# A helical minibinder against a GUN4-like protein

The target was a GUN4-like domain-containing protein from green algae (Chlorophyta). Its site combined short helical stretches with loops and was rich in aromatic side chains. An 87-residue minibinder faced it mainly through helices 2 and 3. All structures and binding effects here were predicted by computation, not measured in a laboratory.

Target sequence: MESEAGMDYSTLKGLLAGGEFQAADDETRDLLIRLAGPEAVKRKWVYFTEVKFIPAADLQTMDALWRAASGGKFGYSVQKELWVQNRRYWEKFFKAIDWVQGEHNIYRKWPAGFTYSLKAAKGHLPLTNALRGTQLFKAIMEHPAFEKSKADARPDWLK

Starting binder: GMEALRAELRSIVREAIEIDRRQSGGEHAEELEEYLKEIDASGDDPEKLKNVRFQVSVLIAEDPAFRPNAPRLSKRLEALARAIRAQ

Predicted structure:
Amino acid sequence: MESEAGMDYSTLKGLLAGGEFQAADDETRDLLIRLAGPEAVKRKWVYFTEVKFIPAADLQTMDALWRAASGGKFGYSVQKELWVQNRRYWEKFFKAIDWVQGEHNIYRKWPAGFTYSLKAAKGHLPLTNALRGTQLFKAIMEHPAFEKSKADARPDWLK
Amino acid sequence: GMEALRAELRSIVREAIEIDRRQSGGEHAEELEEYLKEIDASGDDPEKLKNVRFQVSVLIAEDPAFRPNAPRLSKRLEALARAIRAQ
């Protein structure tokens, strides 16, 4: 597990391996806060302008752990893909990942209104709800960590 | 028209700015200012305005600072959603 910030992901890995998805979501939120720096730790939430300073390797590690534990159902990269597929319109995206309910698309009440199991919709977890509103989520979705790698696009003649 | 709809959403966001200042010391100020910019950038595109309206509705529903005002603001946001769909 790669970490530029020197984080230990063994707790998150263990929770995910045990199918403890609510605890894993809580750990993911705590890891994001610690990655955002001492001001976020003191504040106990991540300000969306702090996300660009989080190392890509750390976000990719958390994403890979969520993907591995869910057969590709959960993770930031899965959420990014669904967000783009819904043309980056938040209401359509939140409906697709089951974060809203009813005919008026009312945001689900945290924590009990969400589903912490493999029964949940694709992209439902992690909640990424360390802040209030969509700006933190947008900052994570737009982070360079979730752009396609140049190594993946590398021409065969360079191998 | 679309300017009246933008004006209503702007009014809701400006009220949210004032609530945030009083209740939370302005901790959402940058986010709310971003929504004001997105409203202006929506022009005559109702889907863009609807997208901003939805983002505001999530913040109002989520954050404790807005809890005493959430029923009233959400009602206005729902009325606005219907008005945008009618365009």

Each design was made from the best one so far, called the working design, and compared with it. All replacements were in the binder.

## Helix 3 and the aromatic patch

The first design changed Val58 to Trp, and it seemed from the prediction to bind more strongly than the starting binder. Valine, in helix 3, had touched target Phe94, Tyr107 and Thr134. Tryptophan kept these, reached Trp99 and Gly133, and hydrogen-bonded to Tyr107 through its backbone. Its broad ring probably filled this aromatic patch better. Binder Ser57 and Glu38 gained hydrogen bonds, while Glu62 lost its hold on target Tyr107 and Gly133. This became the working design.

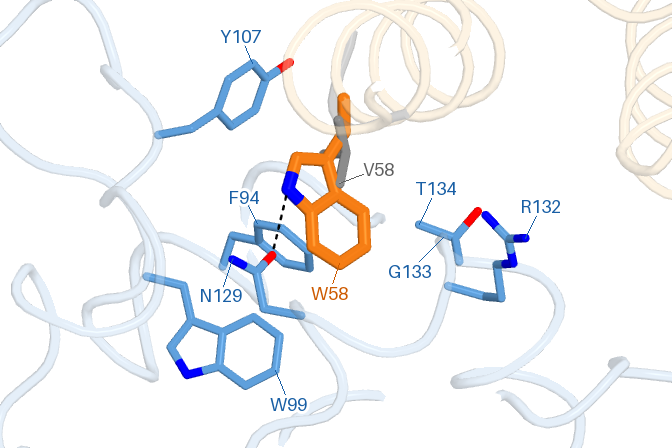
Val58 to Trp near target Phe94, Trp99 and Tyr107, with the old side chain gray, the new one orange and target residues blue. Each close-up shows one of several predicted models, with close polar atoms joined by dashes; the description keeps to bonds found in a majority of the models.

The computed verdict on Glu30 to Leu, Ser57 to Ala, Trp58 to Arg and Ala61 to Gly together was greatly reduced binding. Arg58 hydrogen-bonded to the target backbone at Asn129 and Ala130 but lost Trp99 and Thr134. Binder positions 57 and 61 both let go of target Tyr107, and Leu30 lost Tyr47. No single loss could be blamed.

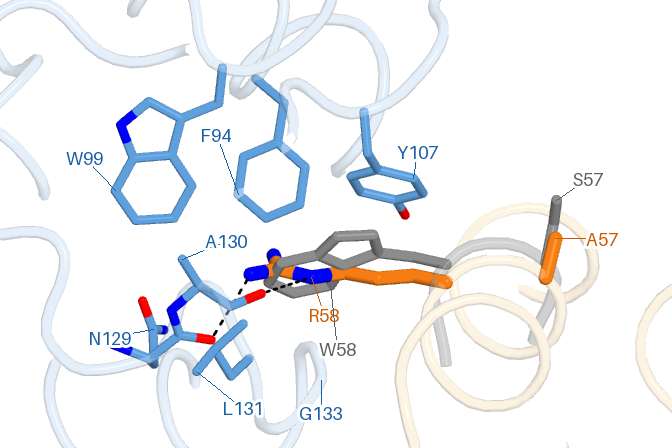
Trp58 to Arg and Ser57 to Ala, with target Phe94, Trp99, Tyr107 and Ala130.

## Around target Tyr89 and Gln135

Asn51 to Ser was predicted to be highly unfavorable. The asparagine, in helix 3, had rested against target Tyr89 and hydrogen-bonded to the backbone of Trp90. Serine kept neither contact, probably because it was too short, and several helix 2 contacts also disappeared.

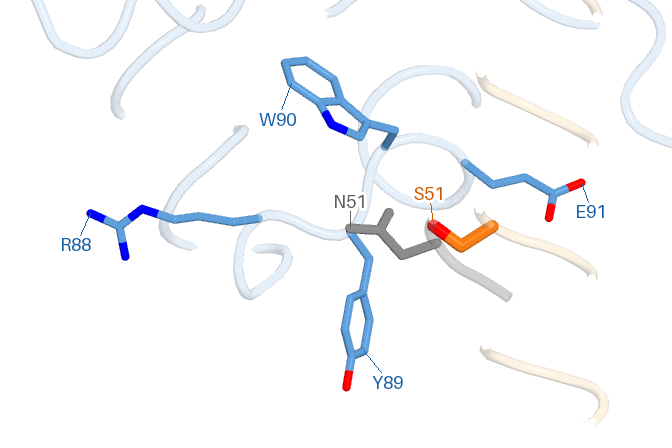
Asn51 to Ser beside target Tyr89 and Trp90.

The Glu38 to Asp variant showed reduced binding in the model. Glutamate had reached from helix 2 to hydrogen-bond with target Gln135. Aspartate, with the same charge but one carbon fewer, made no lasting contact, so reach may have mattered.

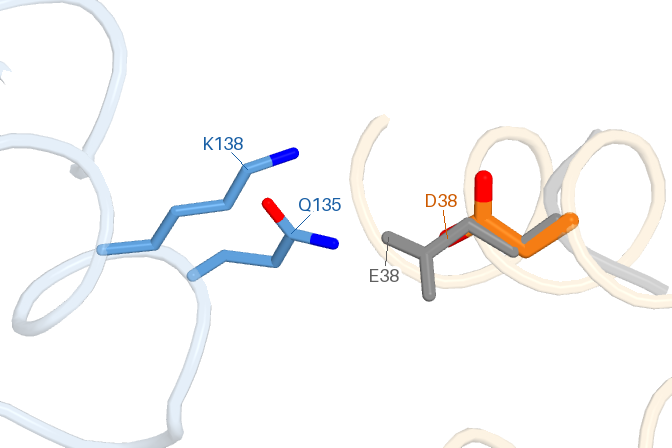
Glu38 to Asp near target Gln135 and Lys138.

In the Lys48 to Ile variant, the predicted association was much weaker than in the working design. Neither side chain at this helix 3 position touched the target consistently, so the contacts did not explain the drop.

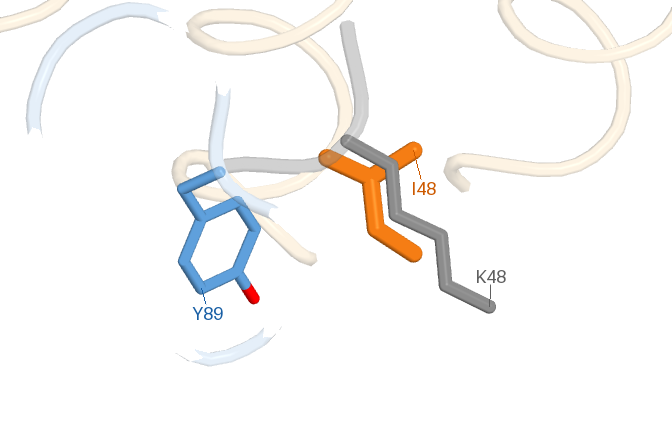
Lys48 to Ile, shown with target Tyr89.

## The end of helix 3 and its neighbors

The Glu62 to Val variant seemed, as modelled, to bind more strongly. Glutamate had only grazed target Tyr107, Arg108, Lys109 and Asn129, whereas valine settled against Leu131. A small hydrophobic group plausibly suited that leucine better than a poorly paired charge. Binder Glu31 gained a hydrogen bond to the target's Gln135 backbone, although Glu27 lost its salt bridge to Arg132. Val62 joined the working design.

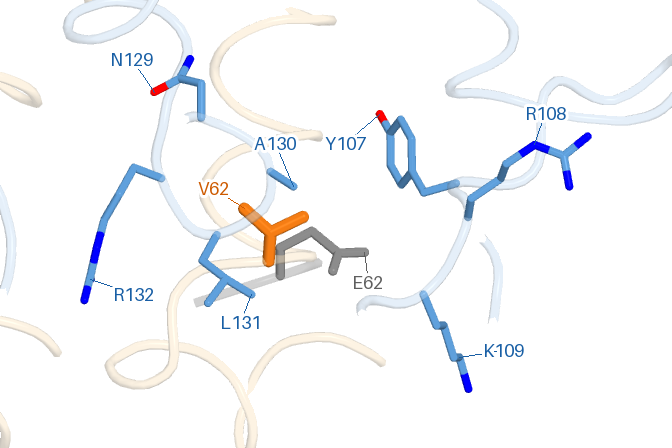
Glu62 to Val among target Tyr107, Arg108, Lys109 and Leu131.

The predicted verdict on Glu30 to Tyr was essentially unchanged binding. Like glutamate, tyrosine lay against target Tyr47 and Phe48, but the hydrogen bond from its own backbone to Tyr47 was gone. The ring offered no evident advantage at this helix 2 position, and Glu30 stayed.

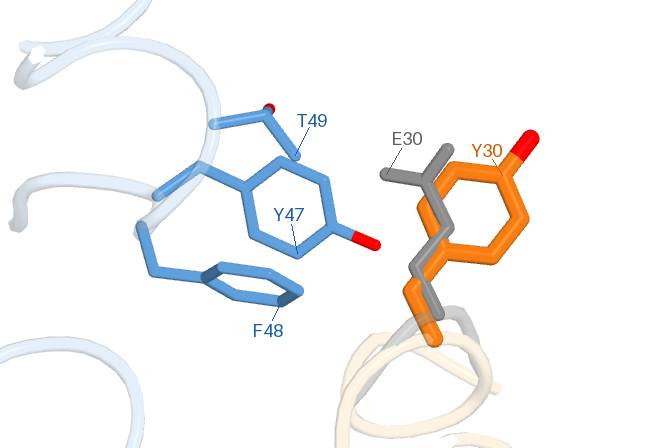
Glu30 to Tyr beside target Tyr47, Phe48 and Thr49.

Combining Glu30 to Gln, Glu47 to Arg, Phe54 to Tyr and Asp63 to Glu was computed to be very unfavorable. Arg47 still touched target Tyr89 but brought a positive charge near Arg87, a possible repulsion. Tyr54 traded contact with target Tyr107 for a hydrogen bond to the Asn105 backbone. Gln30 lost target Tyr47, while Glu63 preserved the salt bridge to Arg132. Their separate effects were unresolved.

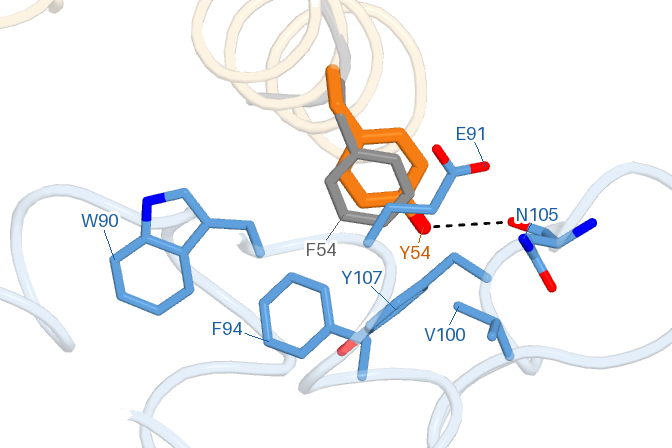
Phe54 to Tyr with target Trp90, Phe94, Asn105 and Tyr107.

A design with Glu34 to Phe, Val62 to Tyr, Asp63 to Trp and Pro64 to Tyr showed reduced predicted binding. Tyr62 added target Tyr107 and the Arg108 backbone to its Leu131 contact. In the following loop, Trp63 lay against target Trp45 and Arg132 but could not keep aspartate's salt bridge. Phe34 still met target Gln135, and position 64 remained marginal. Extra aromatic bulk did not pay off in this combination.

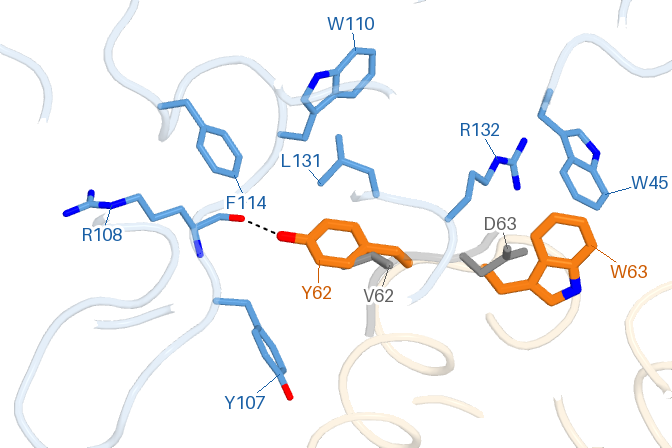
Val62 to Tyr and Asp63 to Trp near target Trp45, Tyr107, Leu131 and Arg132.

With Glu38 to Gln, Ile60 to Val, Asp63 to Asn and Pro68 to Glu, the modelled association was stronger than in the working design. Neutral Asn63 exchanged the salt bridge for a hydrogen bond to the target's Leu131 backbone, and binder Glu27 paired with Arg132 again. Gln38 only brushed target Gln135, so the earlier hydrogen bond there was apparently dispensable. Positions 60 and 68 stayed out of contact. No replacement could be credited alone, and all four were carried forward.

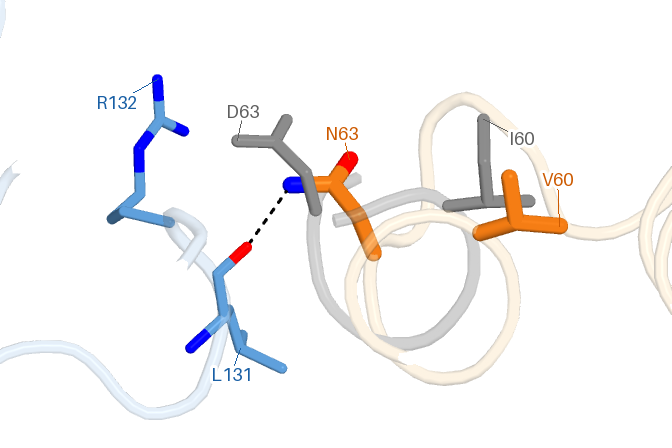
Asp63 to Asn and Ile60 to Val, with target Leu131 and Arg132.

## Around target Thr134 and Phe48

A variant with Tyr35 to Ile, Glu47 to Asp, Gln55 to Met and Trp58 to Met seemed in the prediction to bind far less strongly. Ile35 and Met55 lacked the polar groups that had hydrogen-bonded to target Thr134 and, from position 55, to Gln135. Met58 lost target Trp99 and Ala130, while Asp47 retained Tyr89. Polar pairing and hydrophobic coverage had thinned together.

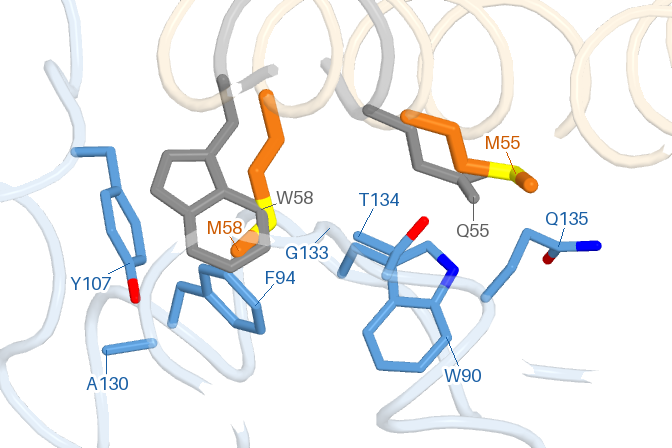
Trp58 to Met and Gln55 to Met, with target Trp90, Phe94, Thr134 and Gln135.

For Trp58 to Met alone, the computed verdict was reduced binding. Methionine kept target Phe94, Tyr107 and Gly133 but missed Trp99, Ala130 and Thr134, suggesting that a flexible chain could not substitute for the broad ring. The drop was smaller than in the preceding design, which implicated the other replacements there too.

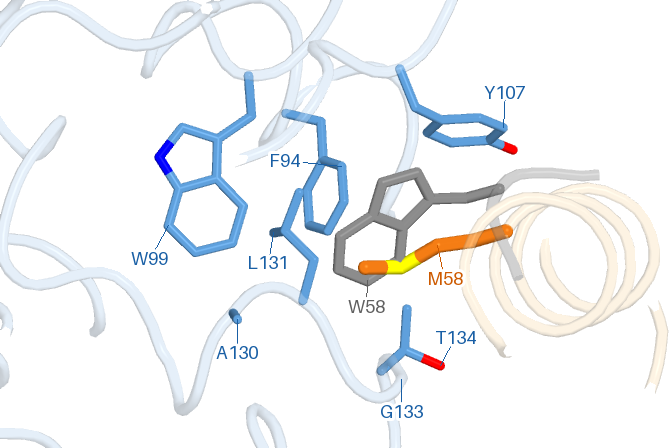
Trp58 to Met near target Phe94, Trp99, Tyr107 and Ala130.

Glu30 to Met had no appreciable predicted effect. Glutamate now touched only target Phe48, and methionine added Tyr47 and Thr49. Binder Tyr35 meanwhile lost its hydrogen bond to target Thr134. The replacement was not kept.

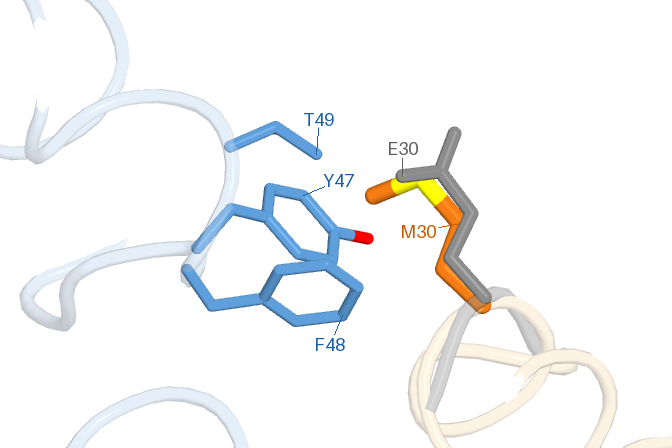
Glu30 to Met beside target Tyr47, Phe48 and Thr49.

The Glu30 to Ser variant showed about the same modelled binding as the working design. Serine still met target Phe48, and binder Tyr35 again lost its hydrogen bond. Position 30 appeared to need neither size nor charge, and the glutamate remained.

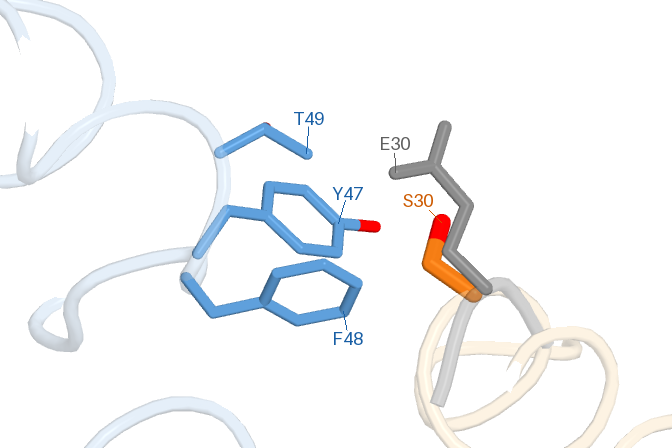
Glu30 to Ser with target Tyr47, Phe48 and Thr49.

## Along helix 3 and across to helix 2

In the Asn51 to Leu variant, the predicted association was far weaker. The binder could not be placed reliably, so its new contacts were unknown. Leucine is close to asparagine in size, but its side chain cannot hydrogen-bond to the target's Trp90 backbone. Together with the serine result, this suggested a need for both reach and polarity.

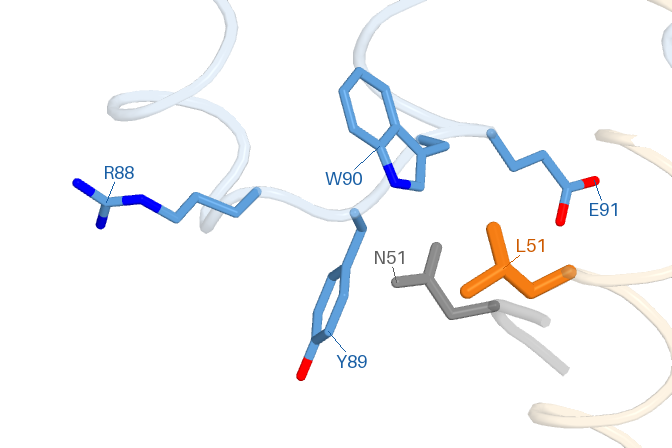
Asn51 to Leu, shown with target Tyr89 and Trp90.

With Glu30 to Arg, Glu31 to Lys, Phe54 to Ile and Leu59 to Glu, the binder seemed by computation to bind much less strongly. Ile54 lost target Phe94 and Tyr107. Lys31 gave up glutamate's hydrogen bonds to the target backbone at Thr134 and Gln135, reaching Gln135 only through its own backbone. Arg30 left target Phe48, and position 59 remained peripheral. Any of these might have contributed.

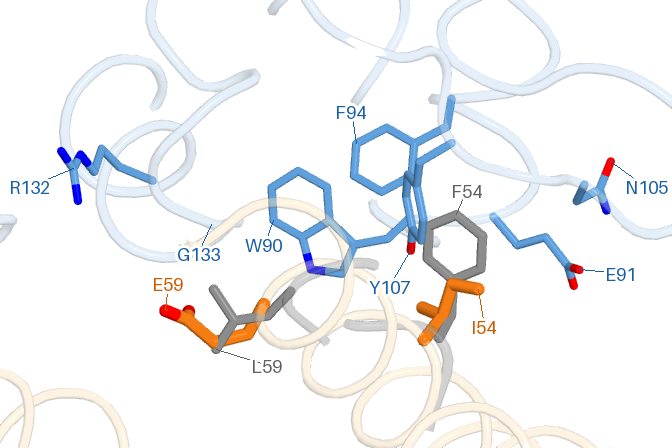
Phe54 to Ile and Leu59 to Glu, with target Phe94, Tyr107, Arg132 and Gly133.

The predicted verdict on Glu31 to Ile, Gln38 to Glu, Phe54 to Val and Trp58 to Val was sharply reduced binding. Val54 lost target Tyr107, and Val58 retained only Phe94 and Tyr107. Ile31 touched target Phe48 and Gln135 without hydrogen bonding, and Glu38 found no partner. A new salt bridge from binder Arg53 to target Glu91 apparently could not offset the combined losses.

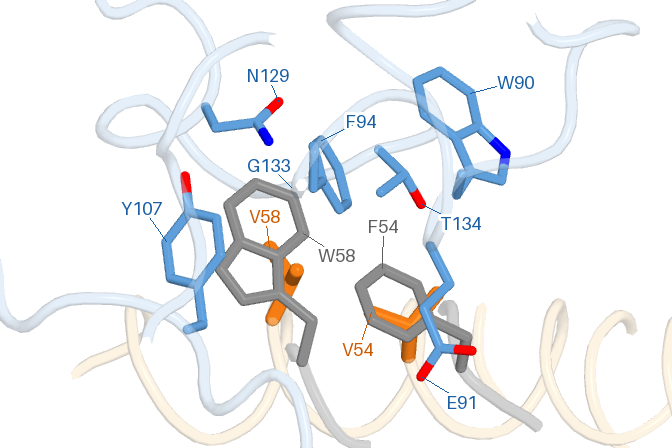
Trp58 to Val and Phe54 to Val, with target Trp90, Phe94, Tyr107 and Thr134.

## The complete interface

The best design carried Gln38, Trp58, Val60, Val62, Asn63 and Glu68. It was predicted to bind far better than the starting binder, with a confidently modelled interface.

Final binder: GMEALRAELRSIVREAIEIDRRQSGGEHAEELEEYLKQIDASGDDPEKLKNVRFQVSWLVAVNPAFRENAPRLSKRLEALARAIRAQ

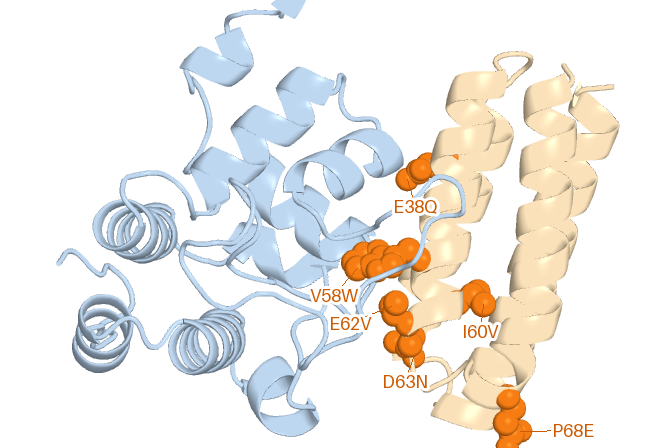
The final complex, with the target pale blue, the binder pale orange and side chains that differ from the start as orange spheres.

The predictions favored a large aromatic core in helix 3: Trp58 against target Phe94, Trp99 and Tyr107, with Phe54 alongside against Trp90. They also favored a compact hydrophobic residue at binder position 62, against target Leu131, and the amide of Asn51 at the target's Trp90 backbone. Single replacements supported positions 51, 58 and 62, while the case for Phe54 rested on combined ones.

Around this core, binder Glu31, Tyr35 and Gln55 hydrogen-bonded to target Thr134 or Gln135, Ser57 to Tyr107 and Asn63 to the Leu131 backbone, while Glu27 paired with Arg132. Their individual worth was not isolated, and position 30 was tolerant. The predictions argued against smaller side chains at binder position 58, serine or leucine at 51, aspartate at 38 and isoleucine at 48. Less directly, they disfavored shrinking Phe54 or removing the polar groups facing target Thr134 and Gln135.